# Antibody replacements against a DUF4890 domain protein

An arginine stands out from a helix of the target, a DUF4890 domain-containing protein from Sphingobacteriaceae, and both chains of an antibody Fv reach toward it. Every structure and effect described here is a model's prediction, untested by experiment.

Target: MKRSFFLAGLLFMLSITMVSAQQKKAVFLHKQETMDAIGLDPEQQTKITALTKKSFADINKIRKDTELSDSEKKSKISKVYKKRQQDYEATLTADQLKKYNELKEAAKNQ

Starting Fv: VH: QVQLQQPGAELVQPGTSVRLSCKASGYTFTDHDMHWVKQRPGQGLEWIGEIDPGDDDTNYNEKFKTKATLTVDKSSSTAYMQLSSLTSEDSAVYYCTRFEDDTGSYIYWGQGTLVTVSA VL: DIQMTQSPASLSASVGETVTITCRASGNILNELAWYQQKQGKSPQLLVYNAKYLADGVPSRFSGSESGTQYSLKINSLQPEDFGSYYCQHTLFSPFTFGSGTKLELK

A model of the two together, with the target as the first chain:
Amino acid sequence: MKRSFFLAGLLFMLSITMVSAQQKKAVFLHKQETMDAIGLDPEQQTKITALTKKSFADINKIRKDTELSDSEKKSKISKVYKKRQQDYEATLTADQLKKYNELKEAAKNQ
Amino acid sequence: QVQLQQPGAELVQPGTSVRLSCKASGYTFTDHDMHWVKQRPGQGLEWIGEIDPGDDDTNYNEKFKTKATLTVDKSSSTAYMQLSSLTSEDSAVYYCTRFEDDTGSYIYWGQGTLVTVSA
Amino acid sequence: DIQMTQSPASLSASVGETVTITCRASGNILNELAWYQQKQGKSPQLLVYNAKYLADGVPSRFSGSESGTQYSLKINSLQPEDFGSYYCQHTLFSPFTFGSGTKLELK
Repeated sequence: MKRSFFLAGLLFMLSITMVSAQQKKAVFLHKQETMDAIGLDPEQQTKITALTKKSFADINKIRKDTELSDSEKKSKISKVYKKRQQDYEATLTADQLKKYNELKEAAKNQ
Repeated sequence: QVQLQQPGAELVQPGTSVRLSCKASGYTFTDHDMHWVKQRPGQGLEWIGEIDPGDDDTNYNEKFKTKATLTVDKSSSTAYMQLSSLTSEDSAVYYCTRFEDDTGSYIYWGQGTLVTVSA
Repeated sequence: DIQMTQSPASLSASVGETVTITCRASGNILNELAWYQQKQGKSPQLLVYNAKYLADGVPSRFSGSESGTQYSLKINSLQPEDFGSYYCQHTLFSPFTFGSGTKLELK
């Protein structure tokens, strides 16, 4: 008889769907807790921190530039984020990148 | 711990100017832009402008460009906003708040200064 | 400049109800949108940043979402402490305009 197994599975599925509707904190590579969780060494942490500081400095200059149109600001900011993401990933090992992506997916589905 | 300290109230005359202060502590003052926000009684929030304490660069909402002047004193870690040519429309609570670059948001706010412009 | 159109202006609800507040940006803001709660006589408090991420200490009954240039704040199972005013703000570039606000009142 599979009746109790089916009912237990159904209740478990309903519980998971109700819990998974929650939103959680962002997973950012530049946060210390994320760096610790994926196991960045000190040299990698220094490089991620420097890339992050440069990106925010570049973005802040773009936000303030009165010579740029709104469209130009949007395009330039998007390019800074895209470049930063490329440089982040170049700093990670394949295993670290996989852990980072898994943490991001887990945060979405909570 | 990050704190932004503002005087609680200012009572001022129409046609005069007032300078509101925002004393920052608990972080490196030049690392974050300071923003200013207006709220008239029973009304919504209005963005006034921002100042970069590192180089004194400012941006203003066009509505406030001739009303407000933002400055900083790096030696005292204090941001200032001067409001000029005061009218009853300037009676409001004025907040200073620190801009968080990584989240694009305001986590730390002053308690606000209530400016009352009365004849 | 980017305009933020927030609706509704006021909303009456009972404890335990679910409510949704919306903001529409007049252009693409790359999800650089924050939601704030303000209780009477207090400074605003951050609820959501980057359209969908909860700030530290914010209860999980709050959630943010986006579709194109429309942004929503949802509050599941309202609690007595949730009544107050709510504001959206875009933060992509200056001017960093706020929505007009939503006053959430006990029915």

That arginine is Arg63, in a lysine-rich site of helices and loops. Binder residues are marked VH or VL and numbered sequentially along each chain; unmarked residues are the target's. Each mutant is built on and compared with the reference, the best design so far.

## VH Asp102→Gly + VL Tyr53→Gln + VL Asp56→Ile

Q: VH Asp102 pairs with Lys31 and touches Phe56, VL Tyr53 rests on Lys25 and Ala26, and VL Asp56 pairs with Lys25. Do these replacements weaken or strengthen the predicted grip?

A: They weaken it, and the reference stays. No reliable pose emerges. Removing salt bridges and an aromatic ring together may cost too much.

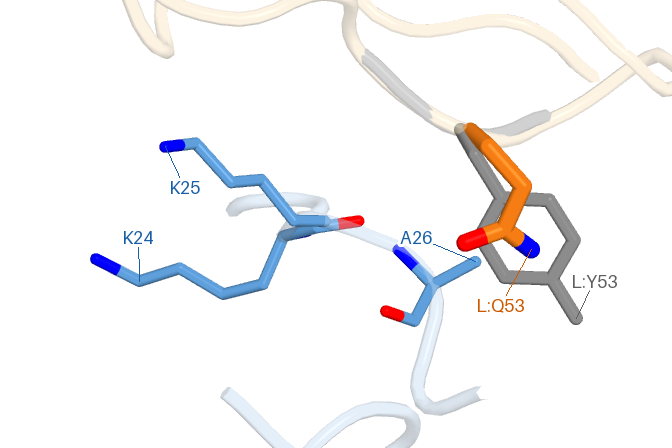
VL Tyr53→Gln, overlaid on the reference pose near Lys24, Lys25 and Ala26, with the old side chain gray, the new one orange and target residues blue. Throughout, dashed lines are the polar contacts of just the one model drawn; the text follows the consensus of the predictions, so the two can differ.

## VH Phe99→Glu + VH Asp101→Tyr

Q: VH Phe99 lies against Arg63, and VH Asp101 against Phe56. In what direction, if any, does this pair move predicted binding?

A: Downward, so it is dropped. Glutamate near arginine and tyrosine near phenylalanine look complementary, but the model cannot place this mutant confidently, leaving the cause unclear.

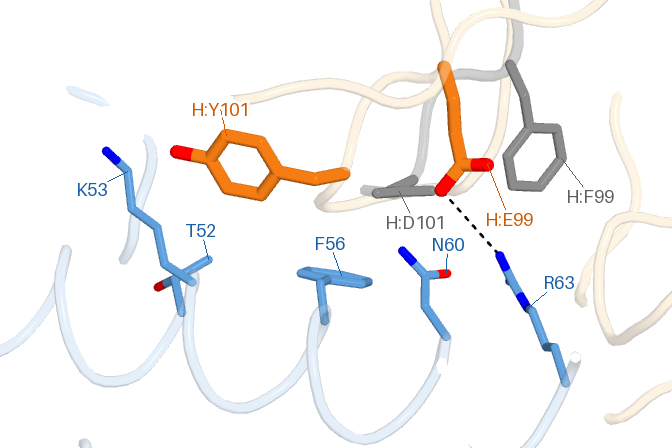
VH Phe99→Glu + VH Asp101→Tyr near Phe56, Asn60 and Arg63.

## VH Phe99→Trp + VL Tyr53→Phe

Q: VH Phe99 contacts Arg63, while VL Tyr53 covers Lys25 and Ala26. Is this mutant expected to increase affinity?

A: Yes, an increase is expected, and it becomes the reference. VL Phe53 extends its contact to Lys24, perhaps because a plain ring suits the lysines' hydrocarbon stems. VH Trp99 only grazes Asn60 and Arg63, and VH Asp52 loses its salt bridge to Lys64. Neither replacement can take sole credit.

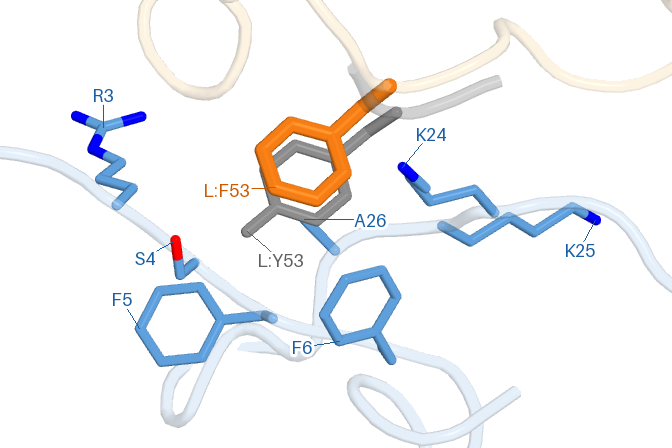
VL Tyr53→Phe beside Lys24, Lys25 and Ala26.

## VL Leu30→Met + VL Phe93→Tyr

Q: VL Leu30 brushes Lys74 and Ser78; VL Phe93 sits among Arg63, Asp70, Lys73 and Lys74. Good or bad for predicted binding?

A: Neither, and the reference stands. VL Met30 fits more closely against Lys74 and Ser78, but the pose shifts, VL Tyr93 leaves Lys74, and VL Asn28 loses its backbone hydrogen bond there. Gains and losses may cancel.

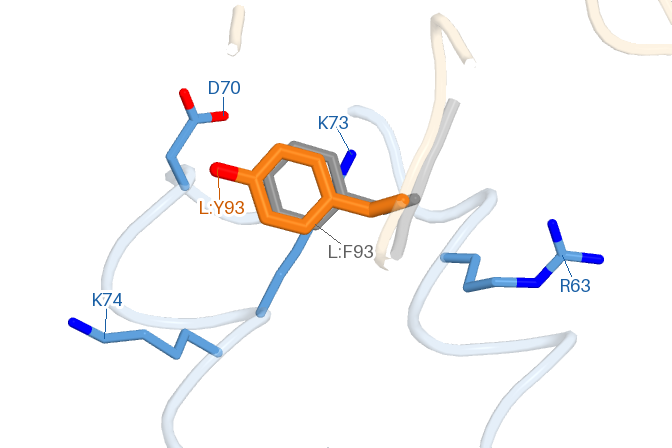
VL Phe93→Tyr among Arg63, Asp70, Lys73 and Lys74.

## VL Tyr49→Asn + VL Phe93→Val

Q: Framework residue VL Tyr49 leans on Ala26 and Phe28, and VL Phe93 spans Arg63, Asp70, Lys73 and Lys74. Is this pair positive, negative or null for predicted affinity?

A: Strongly negative, most likely, so it is discarded. No dependable pose is found. The smaller side chains probably cannot cover the surfaces that the rings did.

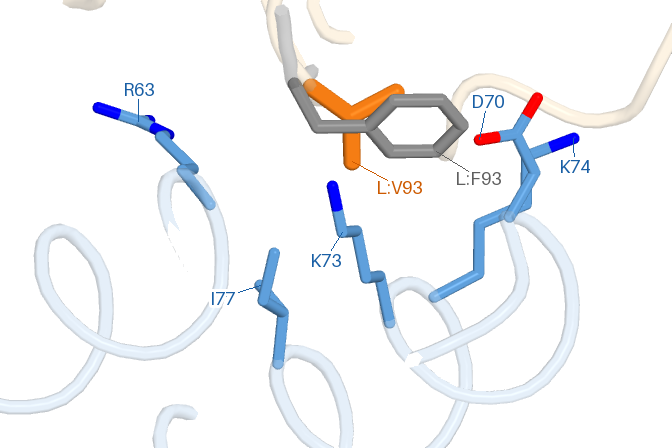
VL Phe93→Val near Arg63, Asp70, Lys73, Lys74 and Ile77.

## VH Trp99→Asp + VL Asn31→Leu

Q: VH Trp99 skims Asn60 and Arg63, while VL Asn31 has no steady target contact. Would you expect this mutant to destabilise the complex?

A: Yes, it is likely much less stable, and the reference remains. The binding mode becomes uncertain. Both acids tried at VH 99 appear in weaker mutants, hinting that an aromatic belongs there, though neither is tested alone.

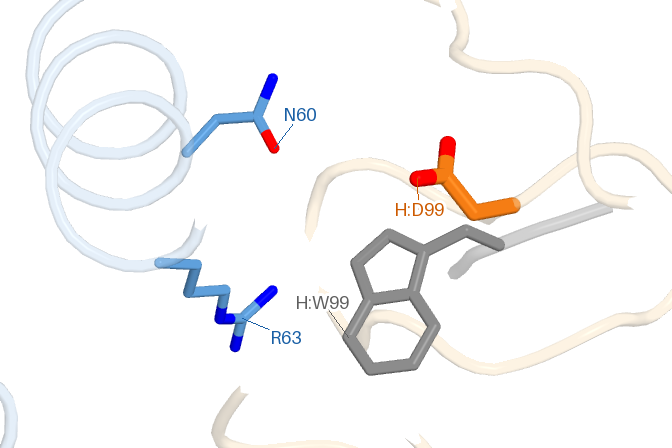
VH Trp99→Asp near Asn60 and Arg63.

## VH Asp52→Gly + VL Ser94→Ala

Q: VH Asp52 now scarcely reaches Lys64, and VL Ser94 hydrogen-bonds to the Arg63 backbone. Does the modelled grip weaken or strengthen?

A: Neither; it is essentially unchanged, and the reference holds. VH Gly52 stays marginal, and VL Ala94 merely brushes Arg63. The serine's hydrogen bond seems dispensable here.

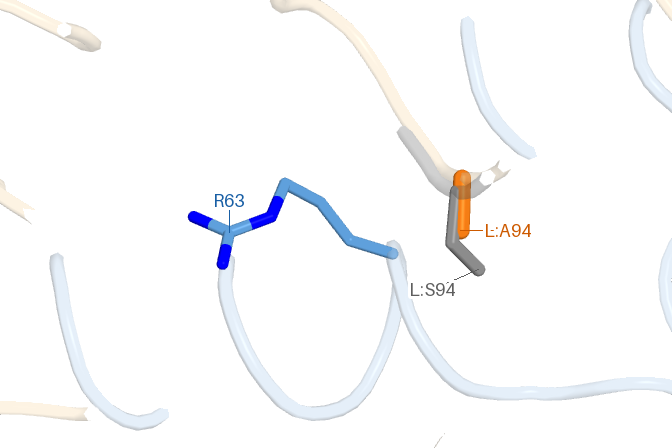
VL Ser94→Ala beside Arg63.

## VL Asn28→Leu + VL Ser94→Thr

Q: VL Asn28 makes a backbone hydrogen bond with Lys74, and VL Ser94 bonds to the Arg63 backbone. Which way does computed binding move?

A: It stays put, as does the reference. Both bonds survive, with threonine supplying a hydroxyl as serine does. VL Leu28 adds contact with Lys74, to no evident benefit.

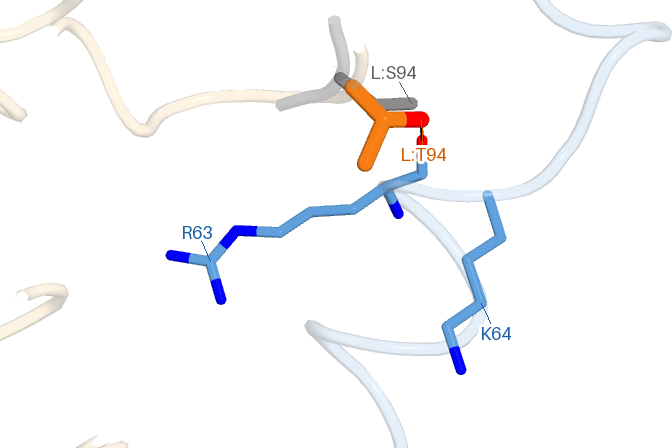
VL Ser94→Thr near Arg63 and Lys64.

## VL Lys52→Ala + VL Phe53→Tyr + VL Phe93→Leu

Q: VL Lys52 grazes Lys24, VL Phe53 lies along Lys24 to Ala26, and VL Phe93 meets Arg63, Asp70, Lys73 and Lys74. Is affinity expected to increase?

A: No; a decrease is expected, and the mutant is set aside. VL Ala52 and VL Tyr53 keep similar contacts, but VL Leu93 misses Arg63, the pose shifts, and VL Asp56 parts from Lys25. Losing the ring beside the arginine may contribute.

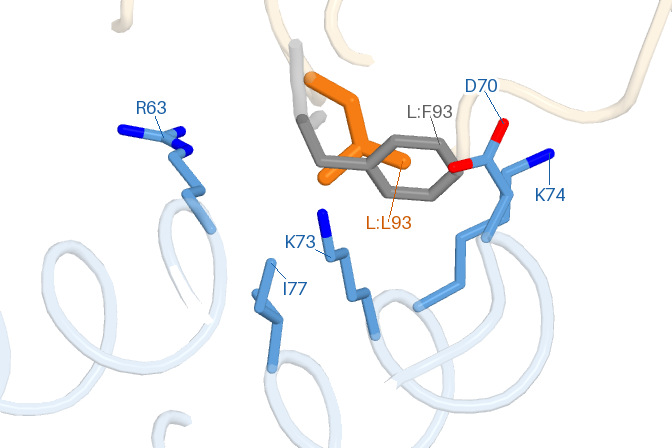
VL Phe93→Leu near Arg63, Asp70, Lys73, Lys74 and Ile77.

## VL Glu32→Lys + VL Leu54→Glu + VL Phe93→Tyr

Q: VL Glu32 lightly touches Tyr81, VL Leu54 contacts Gln23 and bonds backbone to backbone with Lys24, and VL Phe93 nestles among Arg63, Asp70, Lys73 and Lys74. Good or bad for modelled binding?

A: Good, and all three carry forward. VL Lys32 settles against Tyr81, where a long, positive side chain may suit the ring. VL Glu54 only skims Lys24 and Lys25, though its charge complements theirs. VL Tyr93 and VL Asn28 again lose their Lys74 contacts, and VL Asp1 nears the like-charged Asp70, so contacts explain the gain only partly.

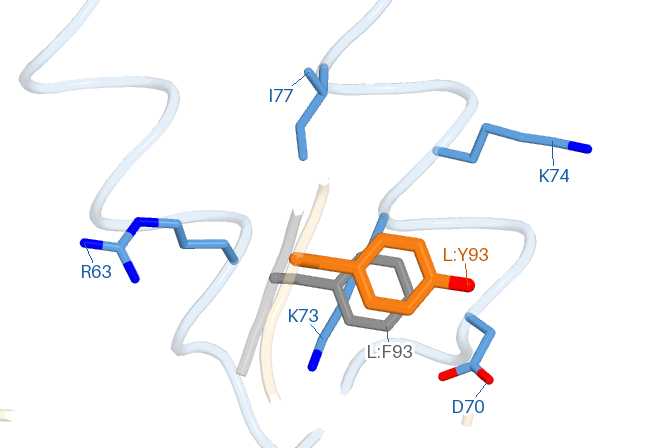
VL Phe93→Tyr near Arg63, Asp70, Lys73, Lys74 and Ile77.

## VH Glu50→Tyr + VH Asn59→Tyr + VL Asp56→Glu

Q: VH Glu50 pairs with Arg63 and, like VH Asn59, touches Lys64; VL Asp56 pairs with Lys25. Do you rate this set positive, negative or null for predicted affinity?

A: Very negative, most likely, so the reference is kept. Both tyrosines contact Lys64 and VH Tyr50 bonds to Asn60, but the Arg63 salt bridge disappears. VH Asp33 also loses its bridges to Arg63 and Lys64, and VL Glu56 hardly reaches Lys25. A new bridge from VH Asp57 to Lys64 apparently cannot compensate.

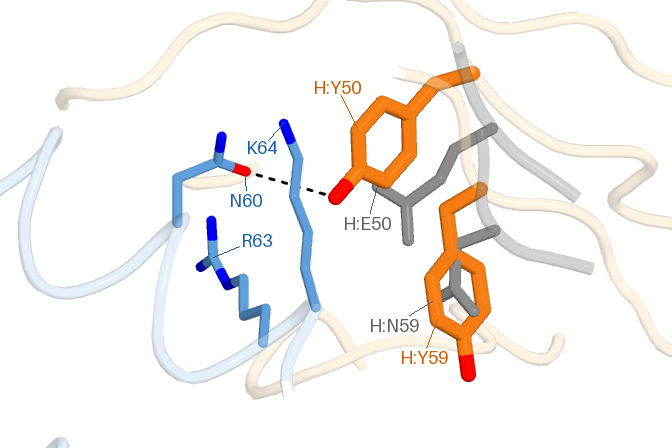
VH Glu50→Tyr + VH Asn59→Tyr near Asn60, Arg63 and Lys64.

## VH Asp102→Thr + VL Asp56→Leu

Q: VH Asp102 touches Phe28, hydrogen-bonds to His30 and pairs with Lys31, while VL Asp56 pairs with Lys25. Would you expect the complex to be destabilised?

A: Yes, likely by a wide margin, and the pair is dropped. VH Thr102 contacts only Phe56, VL Leu56 has no steady partner, and VL Ser94 loses its bond to Arg63. This lysine-rich loop probably favors acidic partners.

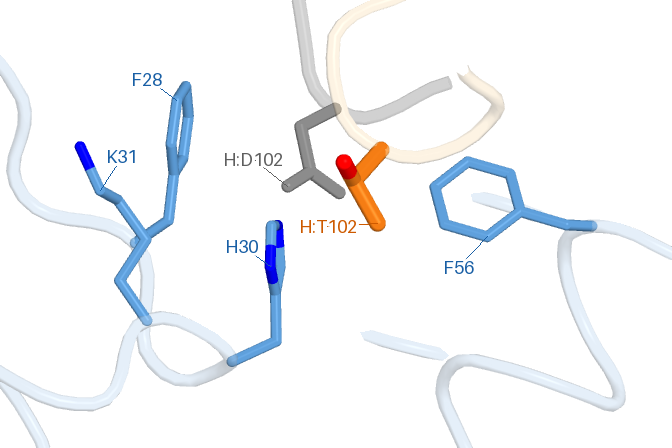
VH Asp102→Thr near Phe28, His30, Lys31 and Phe56.

## VL Leu30→Met + VL Ser94→Asn

Q: VL Leu30 now rests on Lys74 and Ser78, and VL Ser94 bonds to the Arg63 backbone. Does this pair weaken or strengthen the predicted grip?

A: It strengthens it, giving a new reference. VL Asn94 hydrogen-bonds to Arg63 through both backbone and side chain and touches Lys64, while VL Met30 keeps Ser78. VH Glu50 gains a bridge to Lys64, VL Tyr93 reaches Lys74, and VL Asp1 no longer crowds Asp70's charge. The amide may engage this spot more fully than serine, alanine or threonine, although its effect is not isolated.

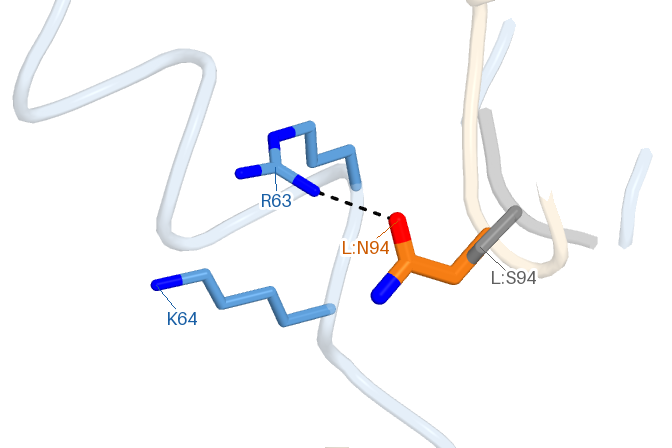
VL Ser94→Asn beside Arg63 and Lys64.

## VL Phe53→Pro + VL Leu92→Val

Q: VL Phe53 covers Lys24 to Ala26, and VL Leu92 presses on Lys74 and Ile77. In what direction does predicted binding go?

A: Sharply downward, and the reference stays. VL Pro53 retains only Ala26, VL Val92 just brushes Arg63 and Ile77, and VH Glu50 loses its Lys64 bridge. Both side chains seem too short for these surfaces.

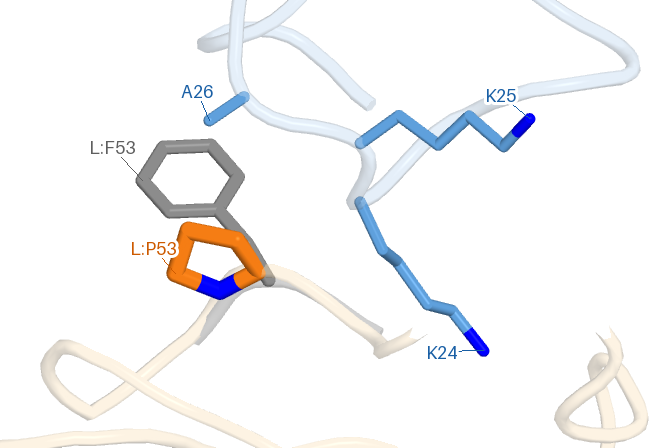
VL Phe53→Pro near Lys24, Lys25 and Ala26.

## VH Thr103→Ile + VL Tyr49→Phe

Q: VH Thr103 has no lasting target contact, and VL Tyr49 lies on Ala26 and Phe28. Is an increase in affinity expected?

A: Yes, and both replacements are kept. VH Ile103 reaches Phe28, VL Phe49 preserves the old contacts, and VH Asp102 trades His30 for Phe56. A more hydrophobic cover for Phe28 is a plausible reason.

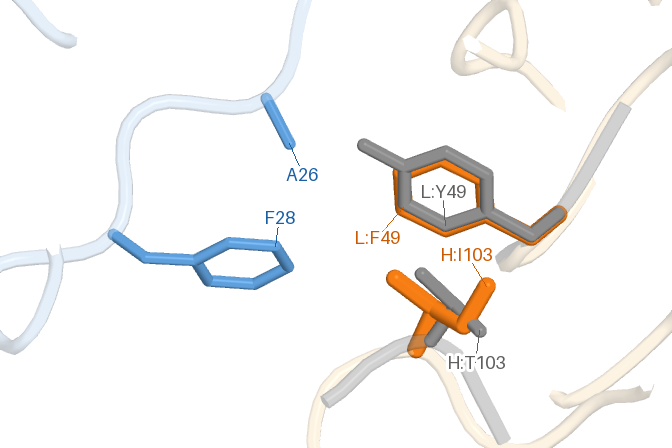
VH Thr103→Ile + VL Tyr49→Phe beside Ala26 and Phe28.

## What the target wants

This last mutant is the best overall, with a confidently modelled interface and far better predicted binding than the start. It carries VH Trp99 and Ile103, with VL Met30, Lys32, Phe49, Phe53, Glu54, Tyr93 and Asn94.

Final Fv: VH: QVQLQQPGAELVQPGTSVRLSCKASGYTFTDHDMHWVKQRPGQGLEWIGEIDPGDDDTNYNEKFKTKATLTVDKSSSTAYMQLSSLTSEDSAVYYCTRWEDDIGSYIYWGQGTLVTVSA VL: DIQMTQSPASLSASVGETVTITCRASGNIMNKLAWYQQKQGKSPQLLVFNAKFEADGVPSRFSGSESGTQYSLKINSLQPEDFGSYYCQHTLYNPFTFGSGTKLELK

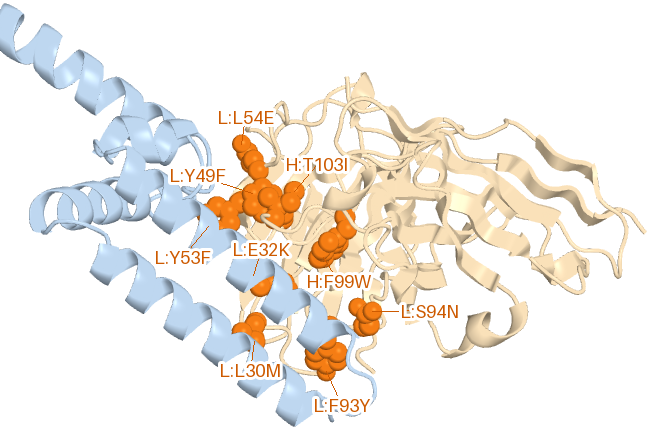
The final complex, with the target pale blue, the binder pale orange and side chains that differ from the start as orange spheres.

Around Arg63 and Lys64, the predictions favor acids at VH 33 and 50, asparagine at VL 94, and an aromatic at VL 93, where tyrosine also hydrogen-bonds to Asp70. Nearby, they favor leucine at VL 92 against Ile77 and lysine at VL 32 against Tyr81. Along the loop from Lys24 to Lys31, they favor phenylalanines at VL 49 and 53, isoleucine at VH 103 against Phe28, and aspartate at VH 102 for Lys31.

Because replacements come in groups, the warnings are also inferences. The predictions argue against shrinking VL 49, 53, 92 or 93, putting an acid in place of the aromatic at VH 99, or giving up VH Glu50, VH Asp102 or VL Asp56.